# A minibinder against a phage tail-completion protein

The starting design was a 66-residue minibinder that laid a strand and a helix against its target, a tail-completion protein from an unclassified member of the Caudoviricetes. Every structure and binding effect described here was predicted by computation, and none was measured.

Target sequence: MIDFEKVMIALNVKGNEIAAGLGVDVCFEGITLDGEIYEPAPQTNYIDLVLMNNDVVRRGLANGEAEVMRGAIYQATVHTGKDGKANPSMEALRLANGVRGGFGQGLKLIAGGQACTITNTDRPVSVPNPTHKAYAVSIYFDCIA

Starting binder sequence: SKRIVLLSLDVEKDKDGNDVLRANYRATDEDGNTSRGTAELIVPADPDNPLSPLQKMAAIHKFIAQ

This is the structural model for those sequences.
């Protein structure tokens, strides 16, 4: 049986590591690691990380004994502050490429014996935001329990 | 003042139902020197106030950073 808590941990640990390597703030569905609502300053770059809850997740058996989840989505939305910047879109795309590079195809992430494998990432998609230039990166993964 | 980045986090239950958190981490000091370490933190079971996945990450991160 797939352990969704361990799935979330595996992805969040990696996403946090990538954000730290990119030198930007991170939040998890708008919540900081300290458990507070994240309120970015207008010039602060950050990544918001979300394990998507969608019906495209397929549950089945592999080799007749394993539960399988395919085509699940983890989403990283990178944000670059617009204020005082000549080209916030280029900066945001650089962050999005950093996320895509960090969640490389075939990357295996493990928490407590629960494995997740990154299958691909989509091209970054622009997201409207009044203070930040934002791009969403959908990260597809599979799990086998 | 050092920065801690978790590289992995495993969560298991012991026989008493406590969470046993085990992490590999990288520490970076103010001079940019890096090192790796491991940590274990046992979180007593509290069925009235269970920790979320994010709270478990935060607990062991704080433990390492102190």
């Amino acid at each position: 049986m797939i352990d969704f808590e361990k799935v979330m941990i595996a992805l969040n640990v990696k996403g946090n590591e990538i954000a730290a390597g990119l030198g930007v703030d991170v939040c998890f569905e708008g919540i900081t690691l300290d458990g507070e609502i994240y309120e970015p300053a207008p010039q602060t770059n950050y990544i918001d990380l979300v394990l998507m809850n969608n019906d495209v997740v397929r549950r089945g058996l592999a080799n007749g004994e394993a539960e399988v989840m395919r085509g699940a989505i983890y989403q990283a939305t990178v944000h670059t502050g617009k204020d005082g910047k000549a080209n916030p879109s280029m900066e945001a795309l650089r962050l999005a490429n950093g996320v895509r590079g960090g969640f490389g195809q075939g990357l295996k992430l493990i928490a407590g014996g629960q494995a997740c494998t990154i299958t691909n990432t989509d091209r970054p998609v622009s997201v409207p935001n009044p203070t930040h230039k934002a791009y969403a990166v959908s990260i597809y993964f599979d799990c086998i329990a | 003042s050092k920065r801690i980045v978790l590289l992995s986090l495993d969560v298991e239950k012991d026989k008493d139902g406590n969470d046993v958190l085990r992490a590999n981490y990288r520490a970076t000091d103010e001079d940019g020197n890096t090192s790796r370490g491991t940590a274990e933190l046992i979180v007593p079971a509290d069925p009235d106030n269970p920790l979320s996945p994010l709270q478990k990450m935060a607990a062991i991160h704080k433990f390492i950073a102190q």

On the binder's first strand, Val5 and Leu7 rested against target Glu17, Leu9 met target Ile9, and Asp10 hydrogen-bonded to the backbone of target Gly112. From the second strand, Arg26 formed a salt bridge with target Glu17.

On the binder's helix, Pro53 lay against target Glu5, Met8 and Ile9, and Lys56 paired with that same glutamate. Binder Leu54 covered a hydrophobic patch of target Phe28, Ile31 and Leu33. Binder Met57 reached target Asn12, Val13 and Leu33, and binder Ala58 and His61 also leaned on that leucine.

Each variant carried swaps in the binder and was compared with the incumbent, the best design up to that point.

## The strands and their surroundings

Leu6Ile was predicted to be harmful. The original leucine only grazed target Val13 and Glu17, yet with isoleucine the binder could not be placed reliably. Branching closer to the backbone may have disturbed the strand's packing, although such light contacts did not explain the loss.

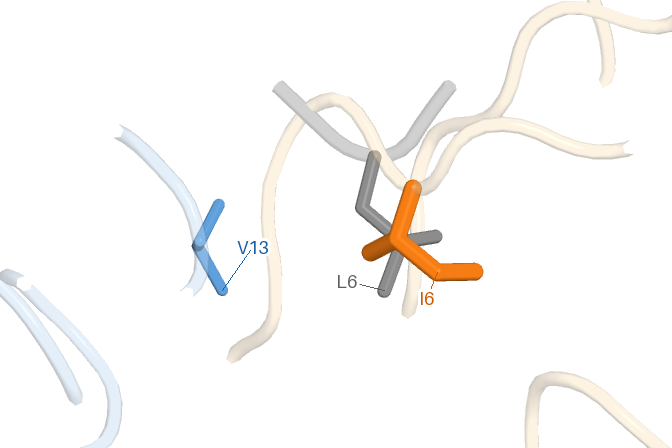
Leu6Ile near target Val13, with the old side chain in gray, the new one in orange and target residues in blue. Here and below, any dashes link polar atoms that lie close in one sampled model; some don't hold up in repeat predictions, and the text doesn't count them.

Arg3Lys/Arg36Glu came out far ahead in the prediction and became the incumbent. Neither position, on the first and third strands respectively, held a lasting contact with the target before or after. The pair lowered the binder's net charge, which might have affected its fold or long-range electrostatics, but no contact accounted for the gain.

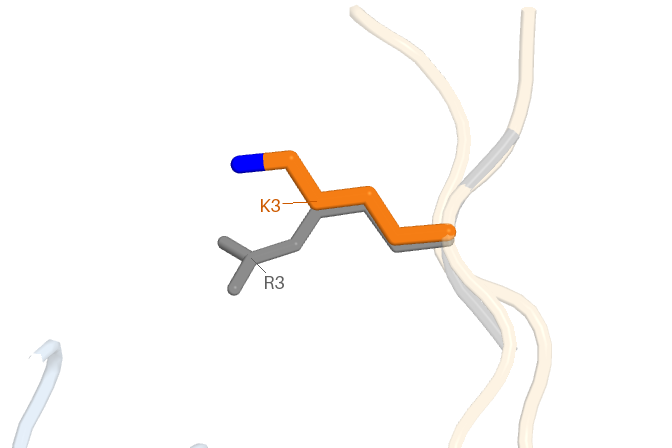
Arg3Lys, with no target residue close enough to be drawn.

With Asp10Asn/Leu54Gly, the modelled interaction got much weaker, and no dependable binding arrangement emerged. Asparagine removed the charge from the binder's hydrogen-bonding partner for target Gly112. Glycine removed the side chain covering target Phe28, Ile31 and Leu33, and it also tends to destabilize helices. Either swap could have been responsible.

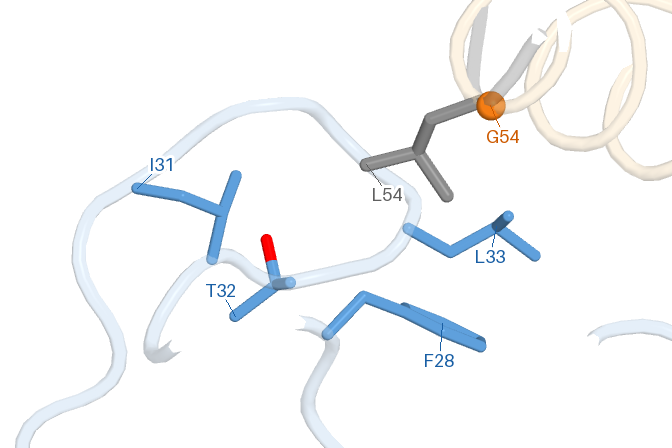
Leu54Gly, laid onto the earlier design's pose, with target Phe28, Ile31, Thr32 and Leu33.

Glu12Ile/Lys62Ile was predicted to diminish binding sharply, leaving the binder's position uncertain. On the first strand, Glu12 had brushed target Lys6 and Gly112, while Lys62 on the helix had brushed target Asp34. Each binder residue thus lay near an opposite charge, and isoleucine may have forfeited a loose attraction at either rim.

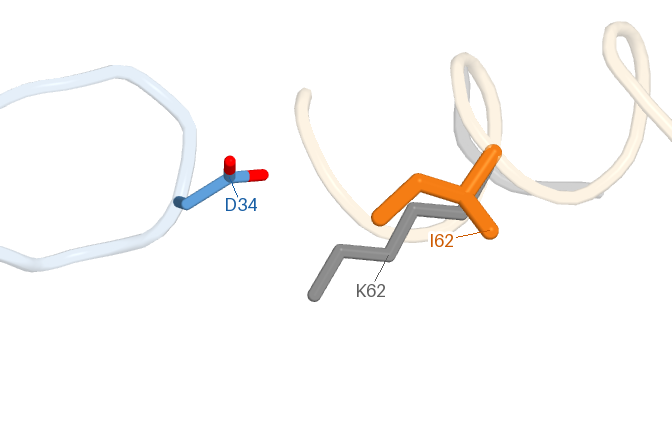
Lys62Ile, laid onto the earlier design's pose, beside target Asp34.

Ser8Gln was predicted to be helpful and was carried forward. Serine at this first-strand position had only skimmed target Val13, whereas glutamine also made light contact with target Ile110. The longer side chain probably bridged a gap while keeping a polar tip that could face water.

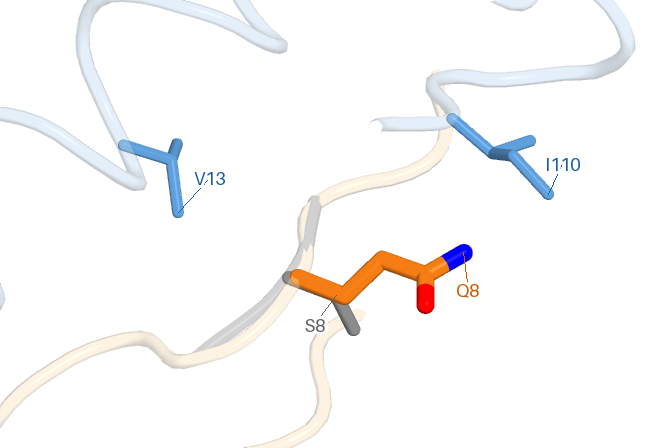
Ser8Gln with target Val13 and Ile110.

## The helix face and the adjoining sheet

For Val11Ala/Met57Trp, the prediction was strongly damaging, and the complex could not be modelled with confidence. On the strand, Val11 had rested against target Ile9, and alanine offered less hydrophobic surface. On the helix, Met57 had fitted among target Asn12, Val13, Asn16 and Leu33, a space that may suit a flexible chain better than a rigid indole ring. The two effects could not be separated.

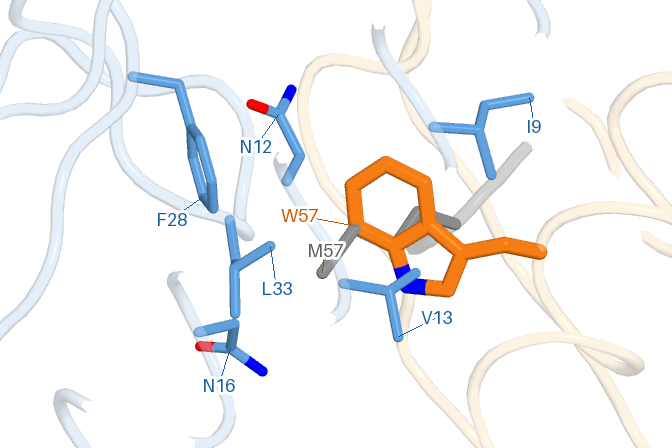
Met57Trp among target Ile9, Asn12, Val13, Asn16, Phe28 and Leu33.

Gln8Met/Arg26Glu fell far behind the incumbent in the prediction. Methionine kept glutamine's faint contacts with target Val13 and Ile110, but Glu26 lost the salt bridge to target Glu17 and made no steady contact in its place. Setting an acid near an acid was the likelier cause, although neither swap was tested alone.

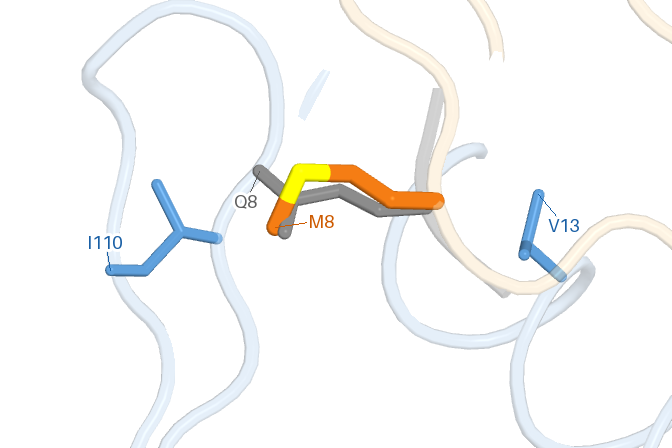
Gln8Met with target Val13 and Ile110.

His61Trp was predicted to be very harmful. Tryptophan still lay against target Leu33, and new contacts even appeared, between binder Leu9 and target Val13 and between binder Lys62 and target Asp34. The contacts therefore did not explain the outcome, though the larger ring may have fitted awkwardly at this part of the helix.

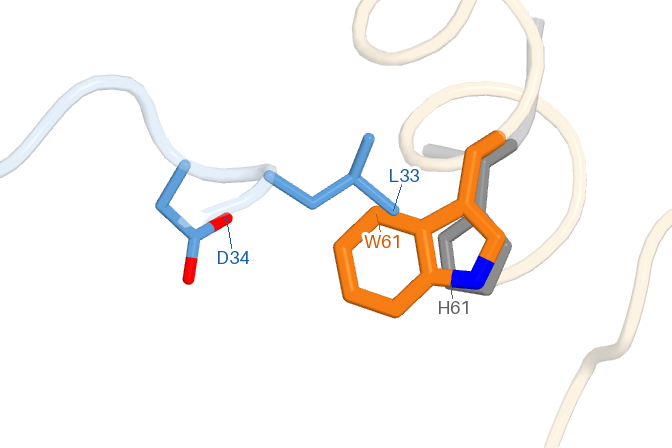
His61Trp beside target Leu33 and Asp34.

The modelled interaction became far weaker with Gln8Ile/Leu54Asn. Isoleucine preserved the light contacts with target Val13 and Ile110. Asn54 retained target Phe28 and gained a hydrogen bond to target Asn12, but gave up target Ile31 and Leu33. The new bond was probably a poor exchange for hydrophobic cover, though the swap at position 8 may have contributed.

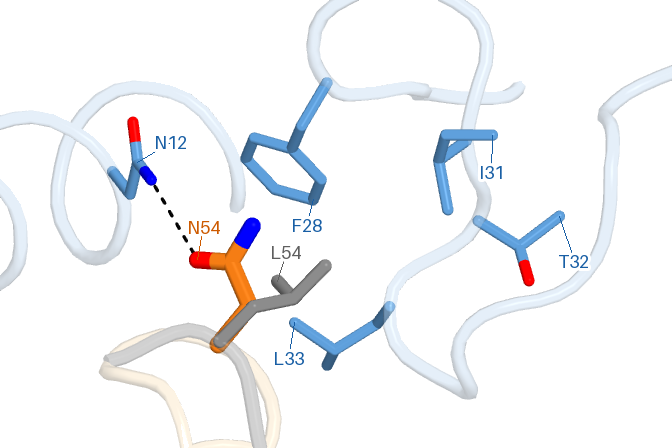
Leu54Asn with target Asn12, Phe28, Ile31, Thr32 and Leu33.

## The first strand and the length of the helix

Asp10Gly was predicted to be severely damaging, with no reliable placement of the binder. Aspartate had both touched target Gly112 and hydrogen-bonded to its backbone, whereas glycine had no side chain to offer and could loosen the strand. This single swap suggested that Asp10 helped to anchor the sheet against the target loop.

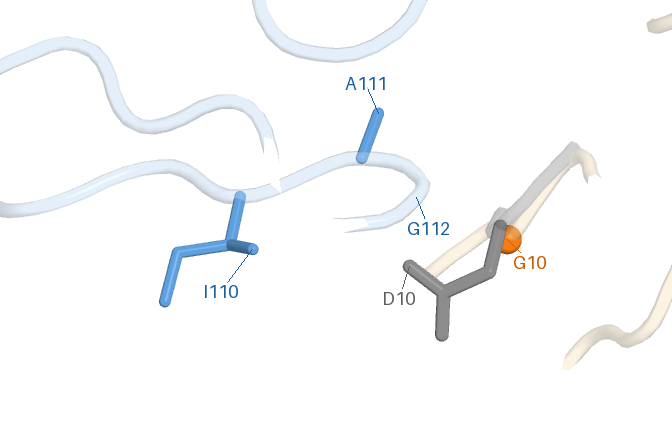
Asp10Gly beside target Ile110, Ala111 and Gly112.

Val11Pro/His61Gln was predicted to boost binding and became the new incumbent. Valine had rested on target Ile9, and proline extended this contact to target Lys6 and Ala111. Gln61 only skimmed target Asn16 and Leu33, and binder Leu54 lost its contact with target Ile31. The broader fit of the rigid proline ring was a plausible source of the gain, but glutamine could have shared the credit.

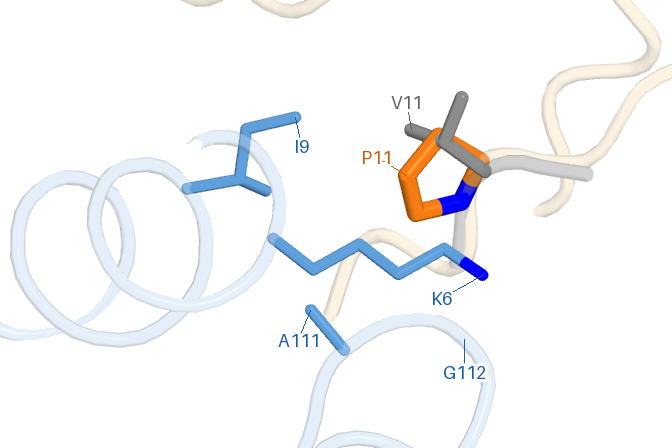
Val11Pro among target Lys6, Ile9, Ala111 and Gly112.

Leu51Trp/Leu54Lys came out far behind in the prediction, and its binding arrangement was unresolved. Leu51, in the loop before the binder's helix, had made only glancing contact with target Glu5, while Leu54 had lain against target Phe28. Lysine would bring a charge to that hydrophobic patch, a probable liability, although the bulk of tryptophan could also have interfered.

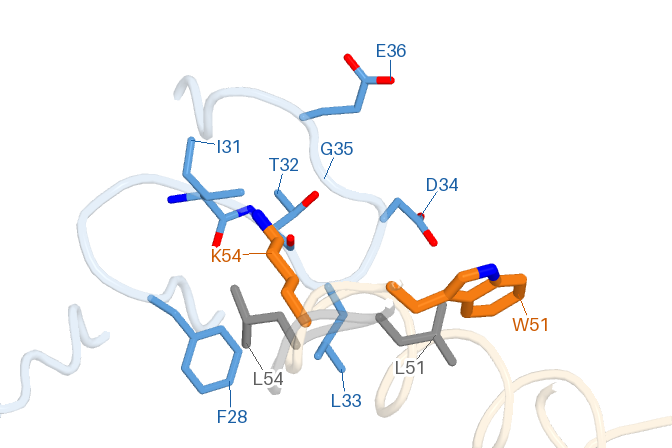
Leu51Trp/Leu54Lys, laid onto the earlier design's pose, with target Phe28 and the target stretch from Ile31 to Glu36.

Leu7Tyr/Leu9Met was predicted to diminish binding. Leu7 had sat firmly against target Glu17, whereas tyrosine only brushed that residue and target Val13. Met9 maintained the contact with target Ile9, and binder Val5 gained one with target Ala20. The aromatic ring may have settled less well against the target helix, but its effect was not isolated.

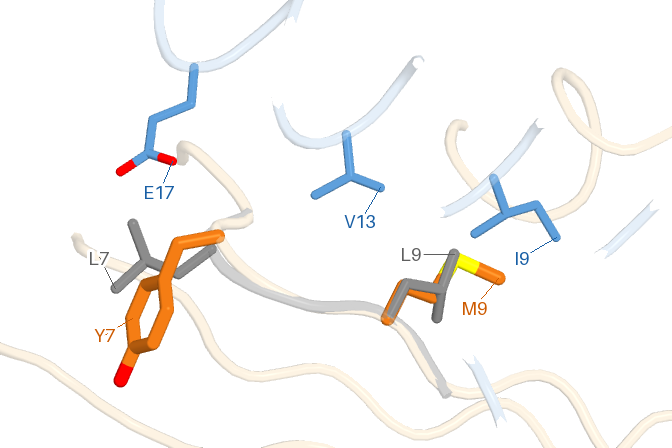
Leu7Tyr/Leu9Met with target Ile9, Val13 and Glu17.

## Around target Glu5 and Glu17

Ser52Tyr/Lys56Gln made the modelled interaction much weaker and left the binder without a trustworthy position. Ser52, in the loop, had grazed target Glu5, and Lys56 had formed a salt bridge with it. Neutral glutamine could not reproduce that charge pairing, and tyrosine may have crowded the same spot.

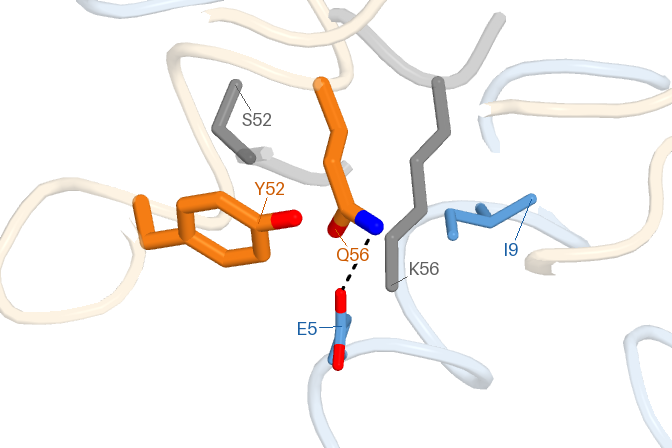
Ser52Tyr/Lys56Gln near target Glu5 and Ile9.

Lys2Leu/Pro53Ala was predicted to be advantageous and replaced the incumbent. Position 2, in a loop, had no steady target contact with either side chain. Ala53 kept proline's contacts with target Met8 and Ile9 but not with target Glu5, against which binder Lys56 now rested more closely. The smaller residue may have let the helix settle, though the swap at position 2 could also have mattered.

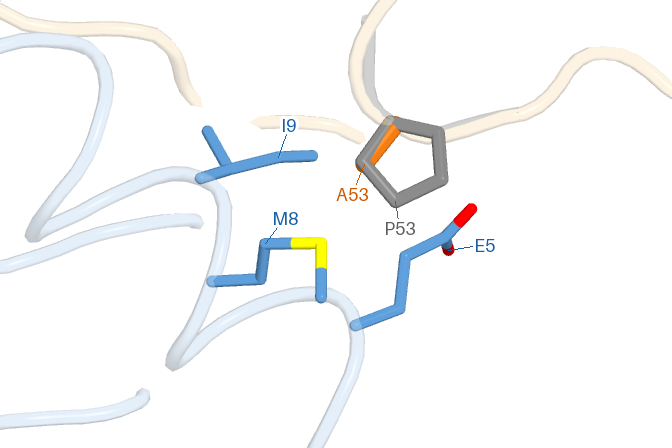
Pro53Ala with target Glu5, Met8 and Ile9.

Val5Thr/Leu51Asn was predicted to be strongly harmful, and the model gave no convincing complex. Val5 had lain against target Glu17, and Leu51 had just reached target Glu5. Both swaps put polar groups in place of hydrocarbon, which may have weakened packing at the interface or within the binder.

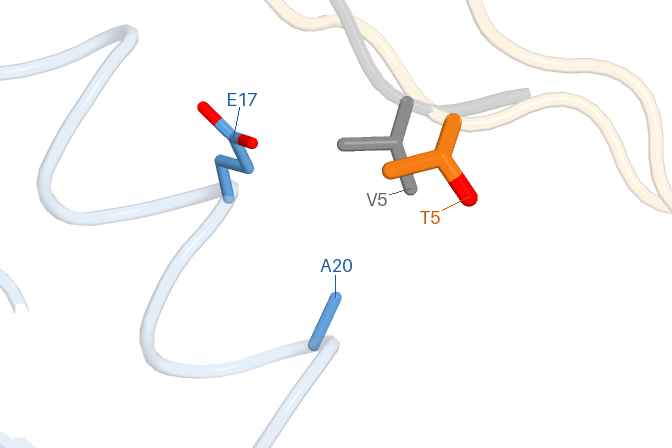
Val5Thr, laid onto the earlier design's pose, near target Glu17 and Ala20.

## What the target asks of a binder

The best design carried Lys2Leu/Arg3Lys/Ser8Gln/Val11Pro/Arg36Glu/Pro53Ala/His61Gln. It came out far ahead of the start in the prediction, and its interface was modelled with confidence.

Final binder sequence: SLKIVLLQLDPEKDKDGNDVLRANYRATDEDGNTSEGTAELIVPADPDNPLSALQKMAAIQKFIAQ

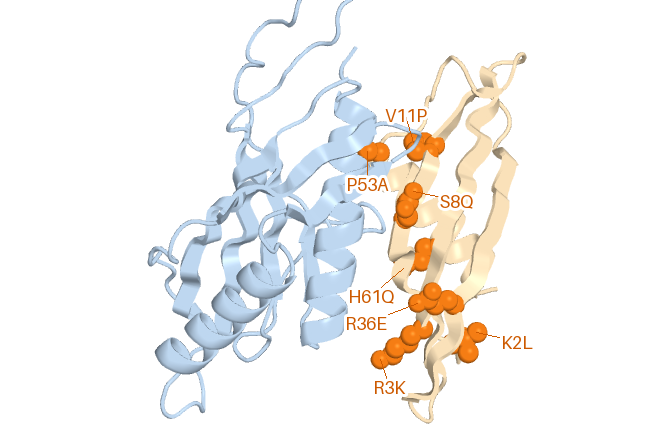
The final complex, with the target in pale blue, the binder in pale orange and the side chains that differ from the start as orange spheres.

On the binder's sheet, the predictions favored aspartate at position 10 for the backbone of target Gly112, glutamine at 8 reaching target Ile110, and proline at 11 among target Lys6, Ile9 and Ala111. The favored design kept aliphatic residues at 5, 7 and 9 along the target helix, and two basic residues, Arg26 and Lys56, opposite target Glu17 and Glu5 respectively.

On the helix, the predictions favored leucine at 54 over target Phe28, Ile31 and Leu33, with flexible Met57 beside it. Small alanines served at 53, against target Met8 and Ile9, and at 58, against target Leu33.

Single swaps argued against isoleucine at binder position 6, glycine at 10 and tryptophan at 61. Paired swaps, less decisively, argued against removing either salt bridge, stripping the rim charges at 12 and 62, enlarging residue 7 or 57, or placing glycine or a polar residue at 54. Additional contacts alone did not guarantee stronger predicted binding, and one large predicted gain came from positions with no steady target contact.